Biochemist: The target is a DUF86 domain-containing protein from Methanomicrobiales, possibly just one domain of it, and the starting design is a 64-residue minibinder.

Target sequence: MDRDLSLLKDIQIMCSDAISFLGNRSREDLMKDRQLQYALIRCLEVIGEAAKLVSSDTKDRYPEIPWSEYAKTRDFLIHSYAKIDTDIIWQSVKNDLPELLRILNNPAR

Starting binder: NREEEAEELFDKLMELVEEYSEGESDETINDFRTIAWFVFRGFVREGKSQEEVLDELIERIENR

Co-folded model of the target and the binder:
Amino acid sequence: MDRDLSLLKDIQIMCSDAISFLGNRSREDLMKDRQLQYALIRCLEVIGEAAKLVSSDTKDRYPEIPWSEYAKTRDFLIHSYAKIDTDIIWQSVKNDLPELLRILNNPAR
Amino acid sequence: NREEEAEELFDKLMELVEEYSEGESDETINDFRTIAWFVFRGFVREGKSQEEVLDELIERIENR
Repeated sequence: MDRDLSLLKDIQIMCSDAISFLGNRSREDLMKDRQLQYALIRCLEVIGEAAKLVSSDTKDRYPEIPWSEYAKTRDFLIHSYAKIDTDIIWQSVKNDLPELLRILNNPAR
Repeated sequence: NREEEAEELFDKLMELVEEYSEGESDETINDFRTIAWFVFRGFVREGKSQEEVLDELIERIENR
């Protein structure tokens, strides 16, 4: 399996994990659950690192994916010593990752 | 290239946030960085220019 395929698979797995970890929890539940926040941050870190490493040829095959956003999201998440931006986590996991997973699960490409 | 431009924009956004954050509470600084992420998405997802995104950050911070 070439490197890009492995990286895309890593992204798919992390999207699935993050969506499952959040489950049906509310935004308020996320804000109160530091362990959940850390788990979701780890998923977003792996997604972001994979997005940095994917080749430009593969990125061109998925122009609807905002690769640069995912690559930088961890840097936005951590504002100051030990501060975590739960609003970014919520938007990413609740609203963005399902679409990313849908795009990557479309094998017609 | 667009990826290099995204890196440059990130740096510029963080510089603006730092400038506006002087003397502000941690809660306010957190709000500024959250806004920075949301406007950064305009560059990546919507094709806005760096200047448009930077101006939008300033506007949102000043009008919050």

Where on the target is the site?

Structural biologist: It spans helices and loops from Lys59 to Asp96, mixing charged residues with hydrophobic ones such as Phe76 and Ile88. The binder faces it with its first and second helices. Every structure here is computed, and every binding outcome comes from assessing those modelled interfaces, not from measurement.

Biochemist: The starting design is the current lead, then. What about isoleucine in place of its Ala36?

Structural biologist: Ala36, on the second helix, rests against the target's Phe76. The substitution is expected to hurt. Ile36 still touches Phe76, and the binder's Thr34 gains a hydrogen bond to the target's His79, but its Met14 leaves Phe76, Glu7 fits less closely against Lys72, and Trp37 loses its hydrogen bond to Thr73. The bulkier side chain probably pushes its neighbours out of position.

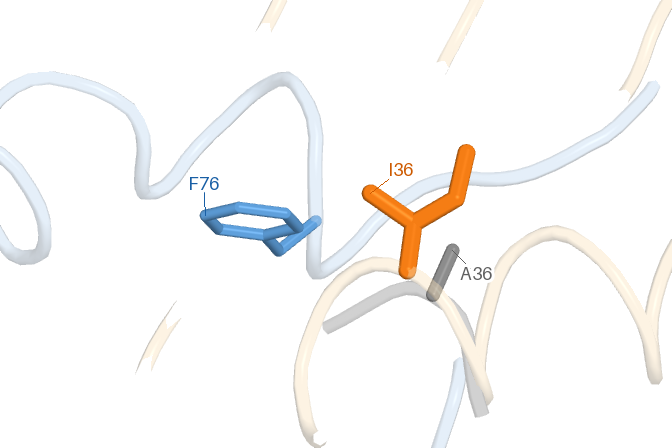
Isoleucine in place of Ala36 beside the target's Phe76, with the old side chain gray, the new one orange and target residues blue. These views use one predicted model apiece and draw its polar contacts as dashes; the discussion ignores those that don't recur across predictions.

Biochemist: How do tyrosine in place of Arg33 and valine in place of Trp37 fare together?

Structural biologist: Both sit on the second helix. Arg33 lies against the target's His79, while Trp37 contacts Phe76, Ile88 and Gln91 and hydrogen-bonds to Thr73. Predicted affinity falls sharply, and no reliable binding arrangement emerges. Losing the broad indole ring is a plausible cause, though this trial cannot separate the two substitutions.

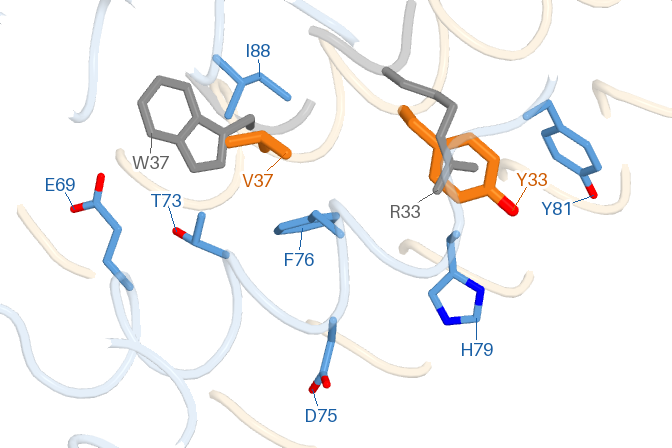
Valine in place of Trp37 and tyrosine in place of Arg33, with target residues including Thr73, Phe76, His79 and Ile88.

Biochemist: And leucine in place of Met14, with valine in place of Ile29?

Structural biologist: Met14, on the first helix, touches the target's Phe76, and Ile29, on the second, only grazes His79. Predicted affinity is essentially unchanged. The new residues make the same contacts, although the binder's Glu7 sits less snugly against Lys72. Both substitutions preserve hydrophobic character, which may be why little moves.

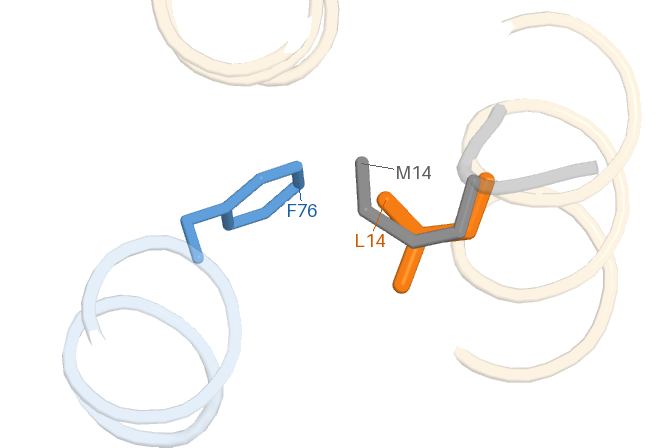
Leucine in place of Met14, with the target's Phe76.

Biochemist: What does isoleucine in place of Trp37 do alone?

Structural biologist: It replaces the ring that meets the target's Thr73, Phe76, Ile88 and Gln91. The result is a large predicted loss, with the binder's placement left uncertain. Hydrophobicity alone seems insufficient here: isoleucine has neither tryptophan's broad surface nor its hydrogen-bonding ring nitrogen.

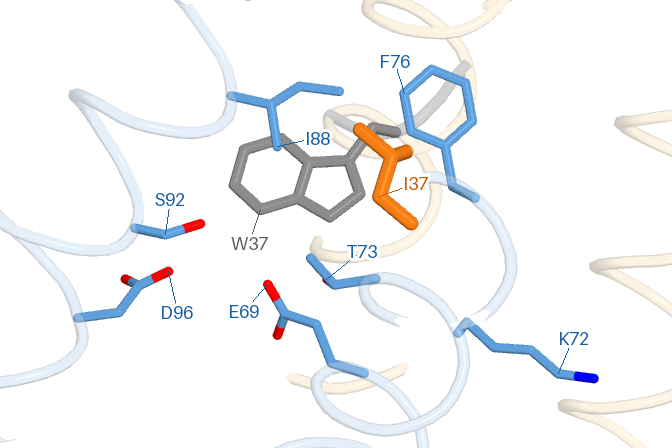
Isoleucine in place of Trp37, with target residues including Thr73, Phe76 and Ile88.

Biochemist: Take aspartate in place of Glu7, valine in place of Asn30 and lysine in place of Arg41.

Structural biologist: Glu7, on the first helix, forms a salt bridge with the target's Lys72. On the second, Asn30 brushes His79 and Asp85, while Arg41 lies against Glu69 and Gln91 and forms salt bridges with Glu69 and Asp96. The combination is expected to make little difference. Asp7 and Lys41 keep those salt bridges, presumably because the charges are preserved. Lys41 gives up Gln91, and Val30 settles against Lys83 and Asp85.

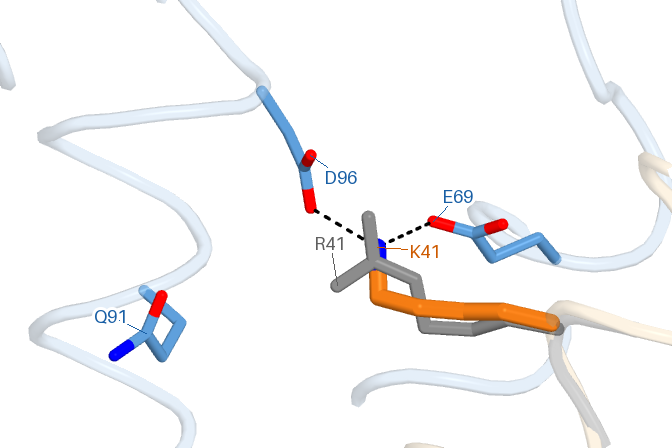
Lysine in place of Arg41, with the target's Glu69, Gln91 and Asp96.

Biochemist: What about glutamate in place of Arg41?

Structural biologist: Arg41 pairs with the target's acidic Glu69 and Asp96. This substitution is expected to reduce affinity greatly, and the complex can no longer be modelled with confidence. A negative charge facing those carboxylates probably turns attraction into repulsion.

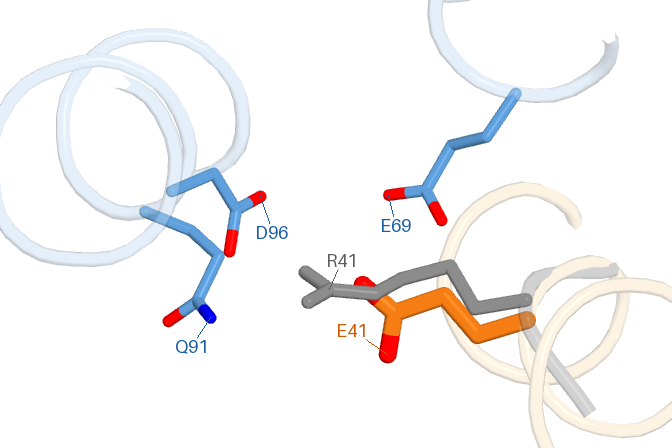
Glutamate in place of Arg41, with the target's Glu69, Gln91 and Asp96.

Biochemist: Consider tyrosine in place of Asp26, lysine in place of Asn30 and leucine in place of Trp37.

Structural biologist: All are on the second helix. Asp26 touches the target's Lys83, Asn30 skims His79 and Asp85, and Trp37 reaches from Thr73 and Phe76 to Ile88 and Gln91. Predicted affinity drops steeply, with no dependable model of the contacts. Given the isoleucine result, losing tryptophan could be enough, so we learn little about the other substitutions.

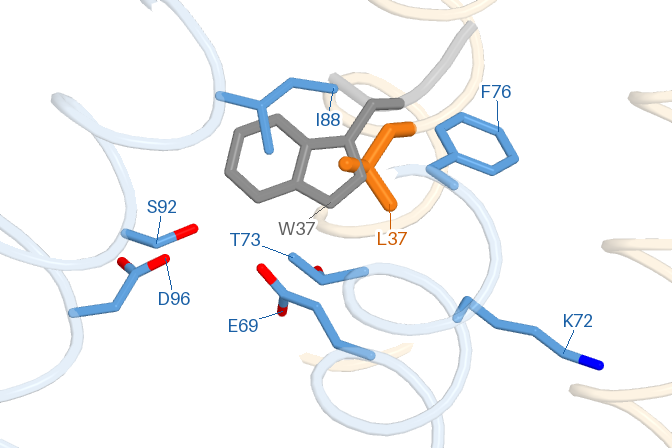
Leucine in place of Trp37, with target residues including Thr73, Phe76 and Ile88.

Biochemist: How about histidine in place of Phe40, with lysine in place of Arg41?

Structural biologist: Phe40, on the second helix, lies against the target's Lys72 and Phe76, next to Arg41's salt bridges with Glu69 and Asp96. The pair is expected to hurt badly, and the binder finds no convincing position. Lys41 was tolerated in another combination, so suspicion falls on histidine, a smaller, more polar partner for Phe76. It is not tested alone, however.

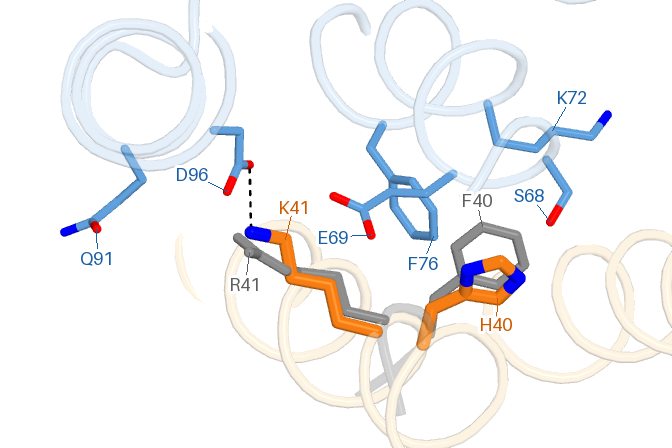
Lysine in place of Arg41 and histidine in place of Phe40, with target residues including Glu69, Lys72, Phe76 and Asp96.

Biochemist: And glutamine in place of Asp26, asparagine in place of Ile29 and tyrosine in place of Arg41?

Structural biologist: Asp26 meets the target's Lys83, Ile29 just reaches His79, and Arg41 engages Glu69, Gln91 and Asp96. Together they bring a large predicted loss and an unresolved interface. Neutral tyrosine cannot replace the salt bridges, which is a likely explanation, though the other substitutions may contribute.

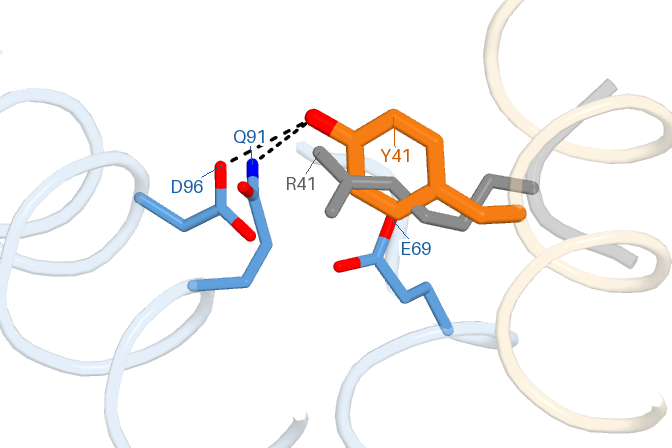
Tyrosine in place of Arg41, with the target's Glu69, Gln91 and Asp96.

Biochemist: What happens with serine in place of Phe10?

Structural biologist: Phe10, on the first helix, covers the target's Lys72, Asp75 and Phe76. Predicted affinity holds about level. Ser10 keeps only Lys72, while the binder's Glu3 draws closer to Lys59. Despite its contacts, this ring appears dispensable, perhaps because it lies partly against charged residues.

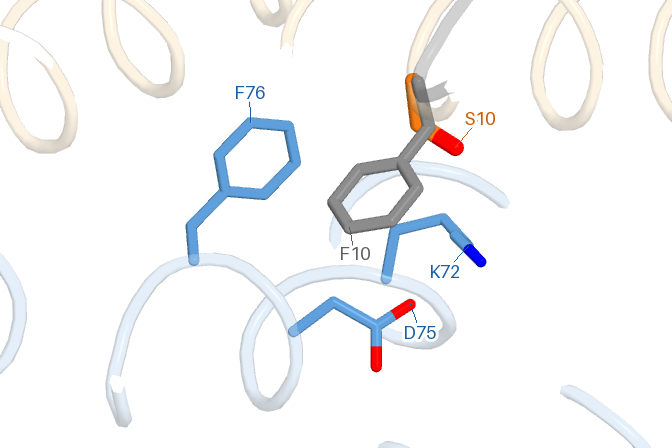
Serine in place of Phe10, with the target's Lys72, Asp75 and Phe76.

Biochemist: And glutamate in place of Asp11?

Structural biologist: Asp11, also on the first helix, has no consistent contact with the target. No real change in affinity is predicted. Glu11 has none either, and the binder's Glu7 loosens slightly against Lys72. Keeping the same charge away from the contact surface probably alters little.

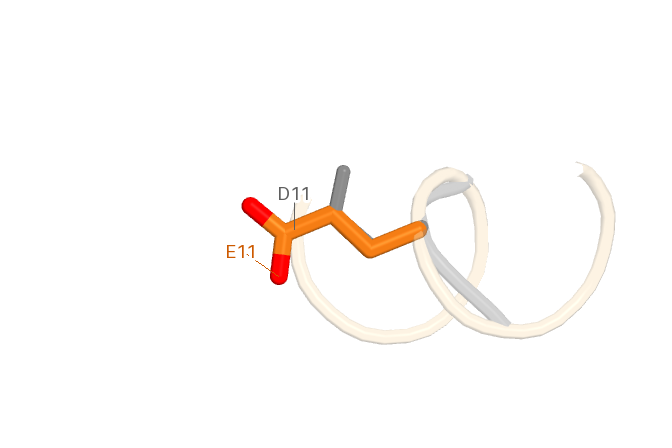
Glutamate in place of Asp11, with no target residue near enough to be drawn.

Biochemist: Take isoleucine in place of Asn30, arginine in place of Trp37 and tyrosine in place of Arg41.

Structural biologist: Asn30 lightly touches the target's His79 and Asp85, Trp37 sits against Thr73, Phe76, Ile88 and Gln91, and Arg41 pairs with Glu69 and Asp96. Predicted affinity falls a long way, leaving no trustworthy complex. The indole and the charge at position 41 disappear together, and either loss might suffice.

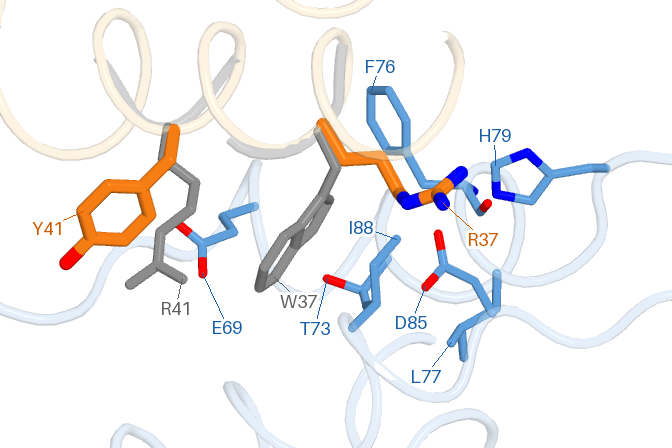
Arginine in place of Trp37 and tyrosine in place of Arg41, overlaid on the earlier design's pose, with target residues including Glu69, Thr73, Phe76 and Ile88.

Biochemist: What about leucine in place of Met14, with threonine in place of Arg33?

Structural biologist: Met14 contacts the target's Phe76, and Arg33 its His79. The pair is expected to leave affinity much as it is. Both new residues touch Phe76 and His79, and Thr33 hydrogen-bonds to Ser80. The binder's Asp26 also reaches Ala82, and its Asn30 reaches Ser80. Why these added contacts bring no predicted gain is unclear.

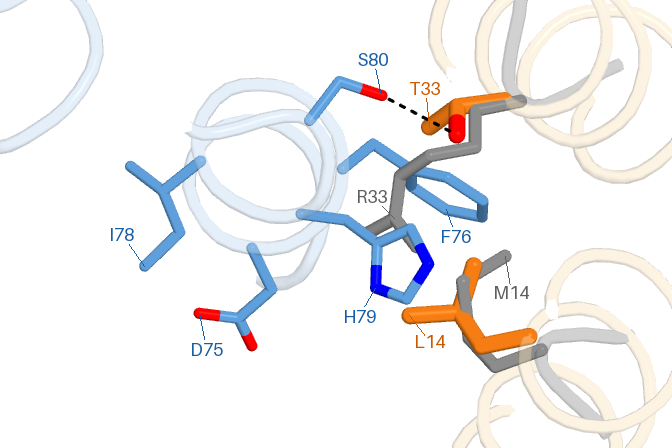
Threonine in place of Arg33 and leucine in place of Met14, with target residues including Phe76, His79 and Ser80.

Biochemist: Now serine in place of Phe10, valine in place of Asn30 and threonine in place of Arg33?

Structural biologist: Phe10 lies over the target's Lys72, Asp75 and Phe76, Asn30 grazes His79 and Asp85, and Arg33 leans on His79. This is a predicted gain, and the variant becomes the current lead. Ser10 touches Lys72 and Phe76, Val30 meets Lys83 and Asp85, and Thr33 contacts Phe76. Smaller side chains at 10 and 33 may let the helices settle around Phe76 while valine supports the loop contact. Each appeared earlier in a neutral trial, so none earns the credit alone.

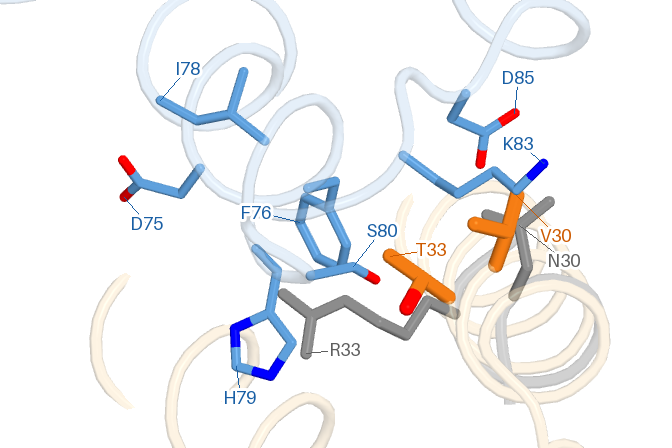
Threonine in place of Arg33 and valine in place of Asn30, with target residues including Phe76, His79, Lys83 and Asp85.

Biochemist: On that design, what do aspartate in place of Glu7 and aspartate in place of Glu18 do?

Structural biologist: Both are on the first helix, where Glu7 lies against the target's Lys72 in a salt bridge and Glu18 hardly reaches His79. They are expected to enhance affinity, and both carry forward into the current lead. Asp7 keeps the salt bridge with less surface contact, Asp18 hydrogen-bonds to His79, and the binder's Ser10 gains a hydrogen bond to Lys72. Shorter acids may suit the spacing here, though their separate effects are unknown.

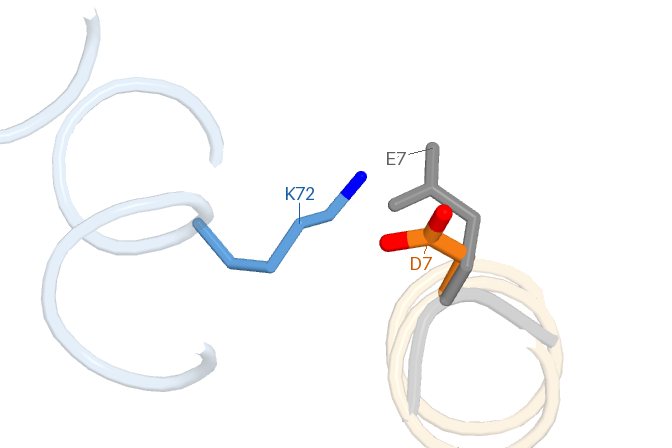
Aspartate in place of Glu7, with the target's Lys72.

Biochemist: And leucine in place of Met14 on this background?

Structural biologist: Met14 now touches the target's Asp75, Phe76 and His79. Predicted affinity rises, so the substitution is kept. Leu14 has the same partners, and the binder's Ser10 loses its hydrogen bond to Lys72, so the contacts do not explain the gain. Less flexible leucine may fit the remodelled surroundings better. Its neutral showing in earlier combinations suggests that the benefit depends on context.

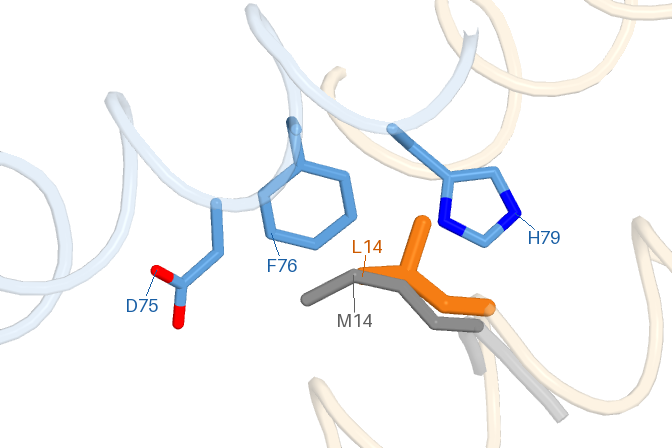
Leucine in place of Met14, with the target's Asp75, Phe76 and His79.

Biochemist: Which design comes out best overall?

Structural biologist: That one, carrying Asp7, Ser10, Leu14, Asp18, Val30 and Thr33. Its interface is confidently modelled, with a large predicted gain over the start.

Final binder: NREEEADELSDKLLELVDEYSEGESDETIVDFTTIAWFVFRGFVREGKSQEEVLDELIERIENR

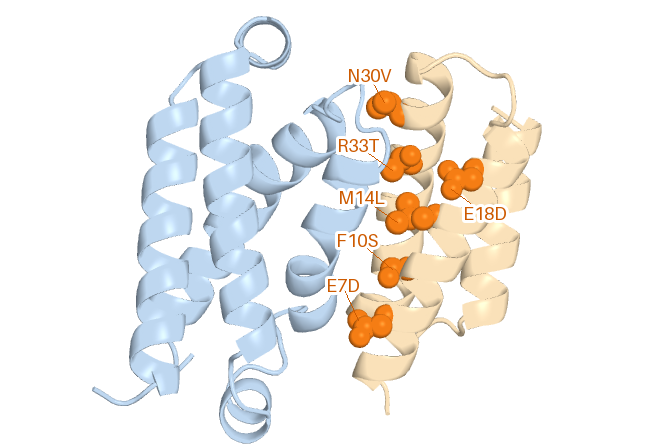
The whole final complex, with the target pale blue, the binder pale orange and side chains that differ from the start as orange spheres.

Biochemist: So what does this target want from a binder?

Structural biologist: The predictions favor a second helix anchored by tryptophan at 37, against the target's Thr73, Phe76, Ile88 and Gln91, and a positive charge at 41, facing Glu69 and Asp96. The binder's Arg45 shares those acids, though it is untested. Around the target's Phe76, they favor alanine at 36, leucine at 14 and probably phenylalanine at 40. Serine at 10, valine at 30 and threonine at 33 are expected to help as a group, as are aspartates at 7 and 18, facing the target's Lys72 and His79. They disfavor added bulk at 36, an acid or probably a neutral residue at 41, and every replacement tried for Trp37.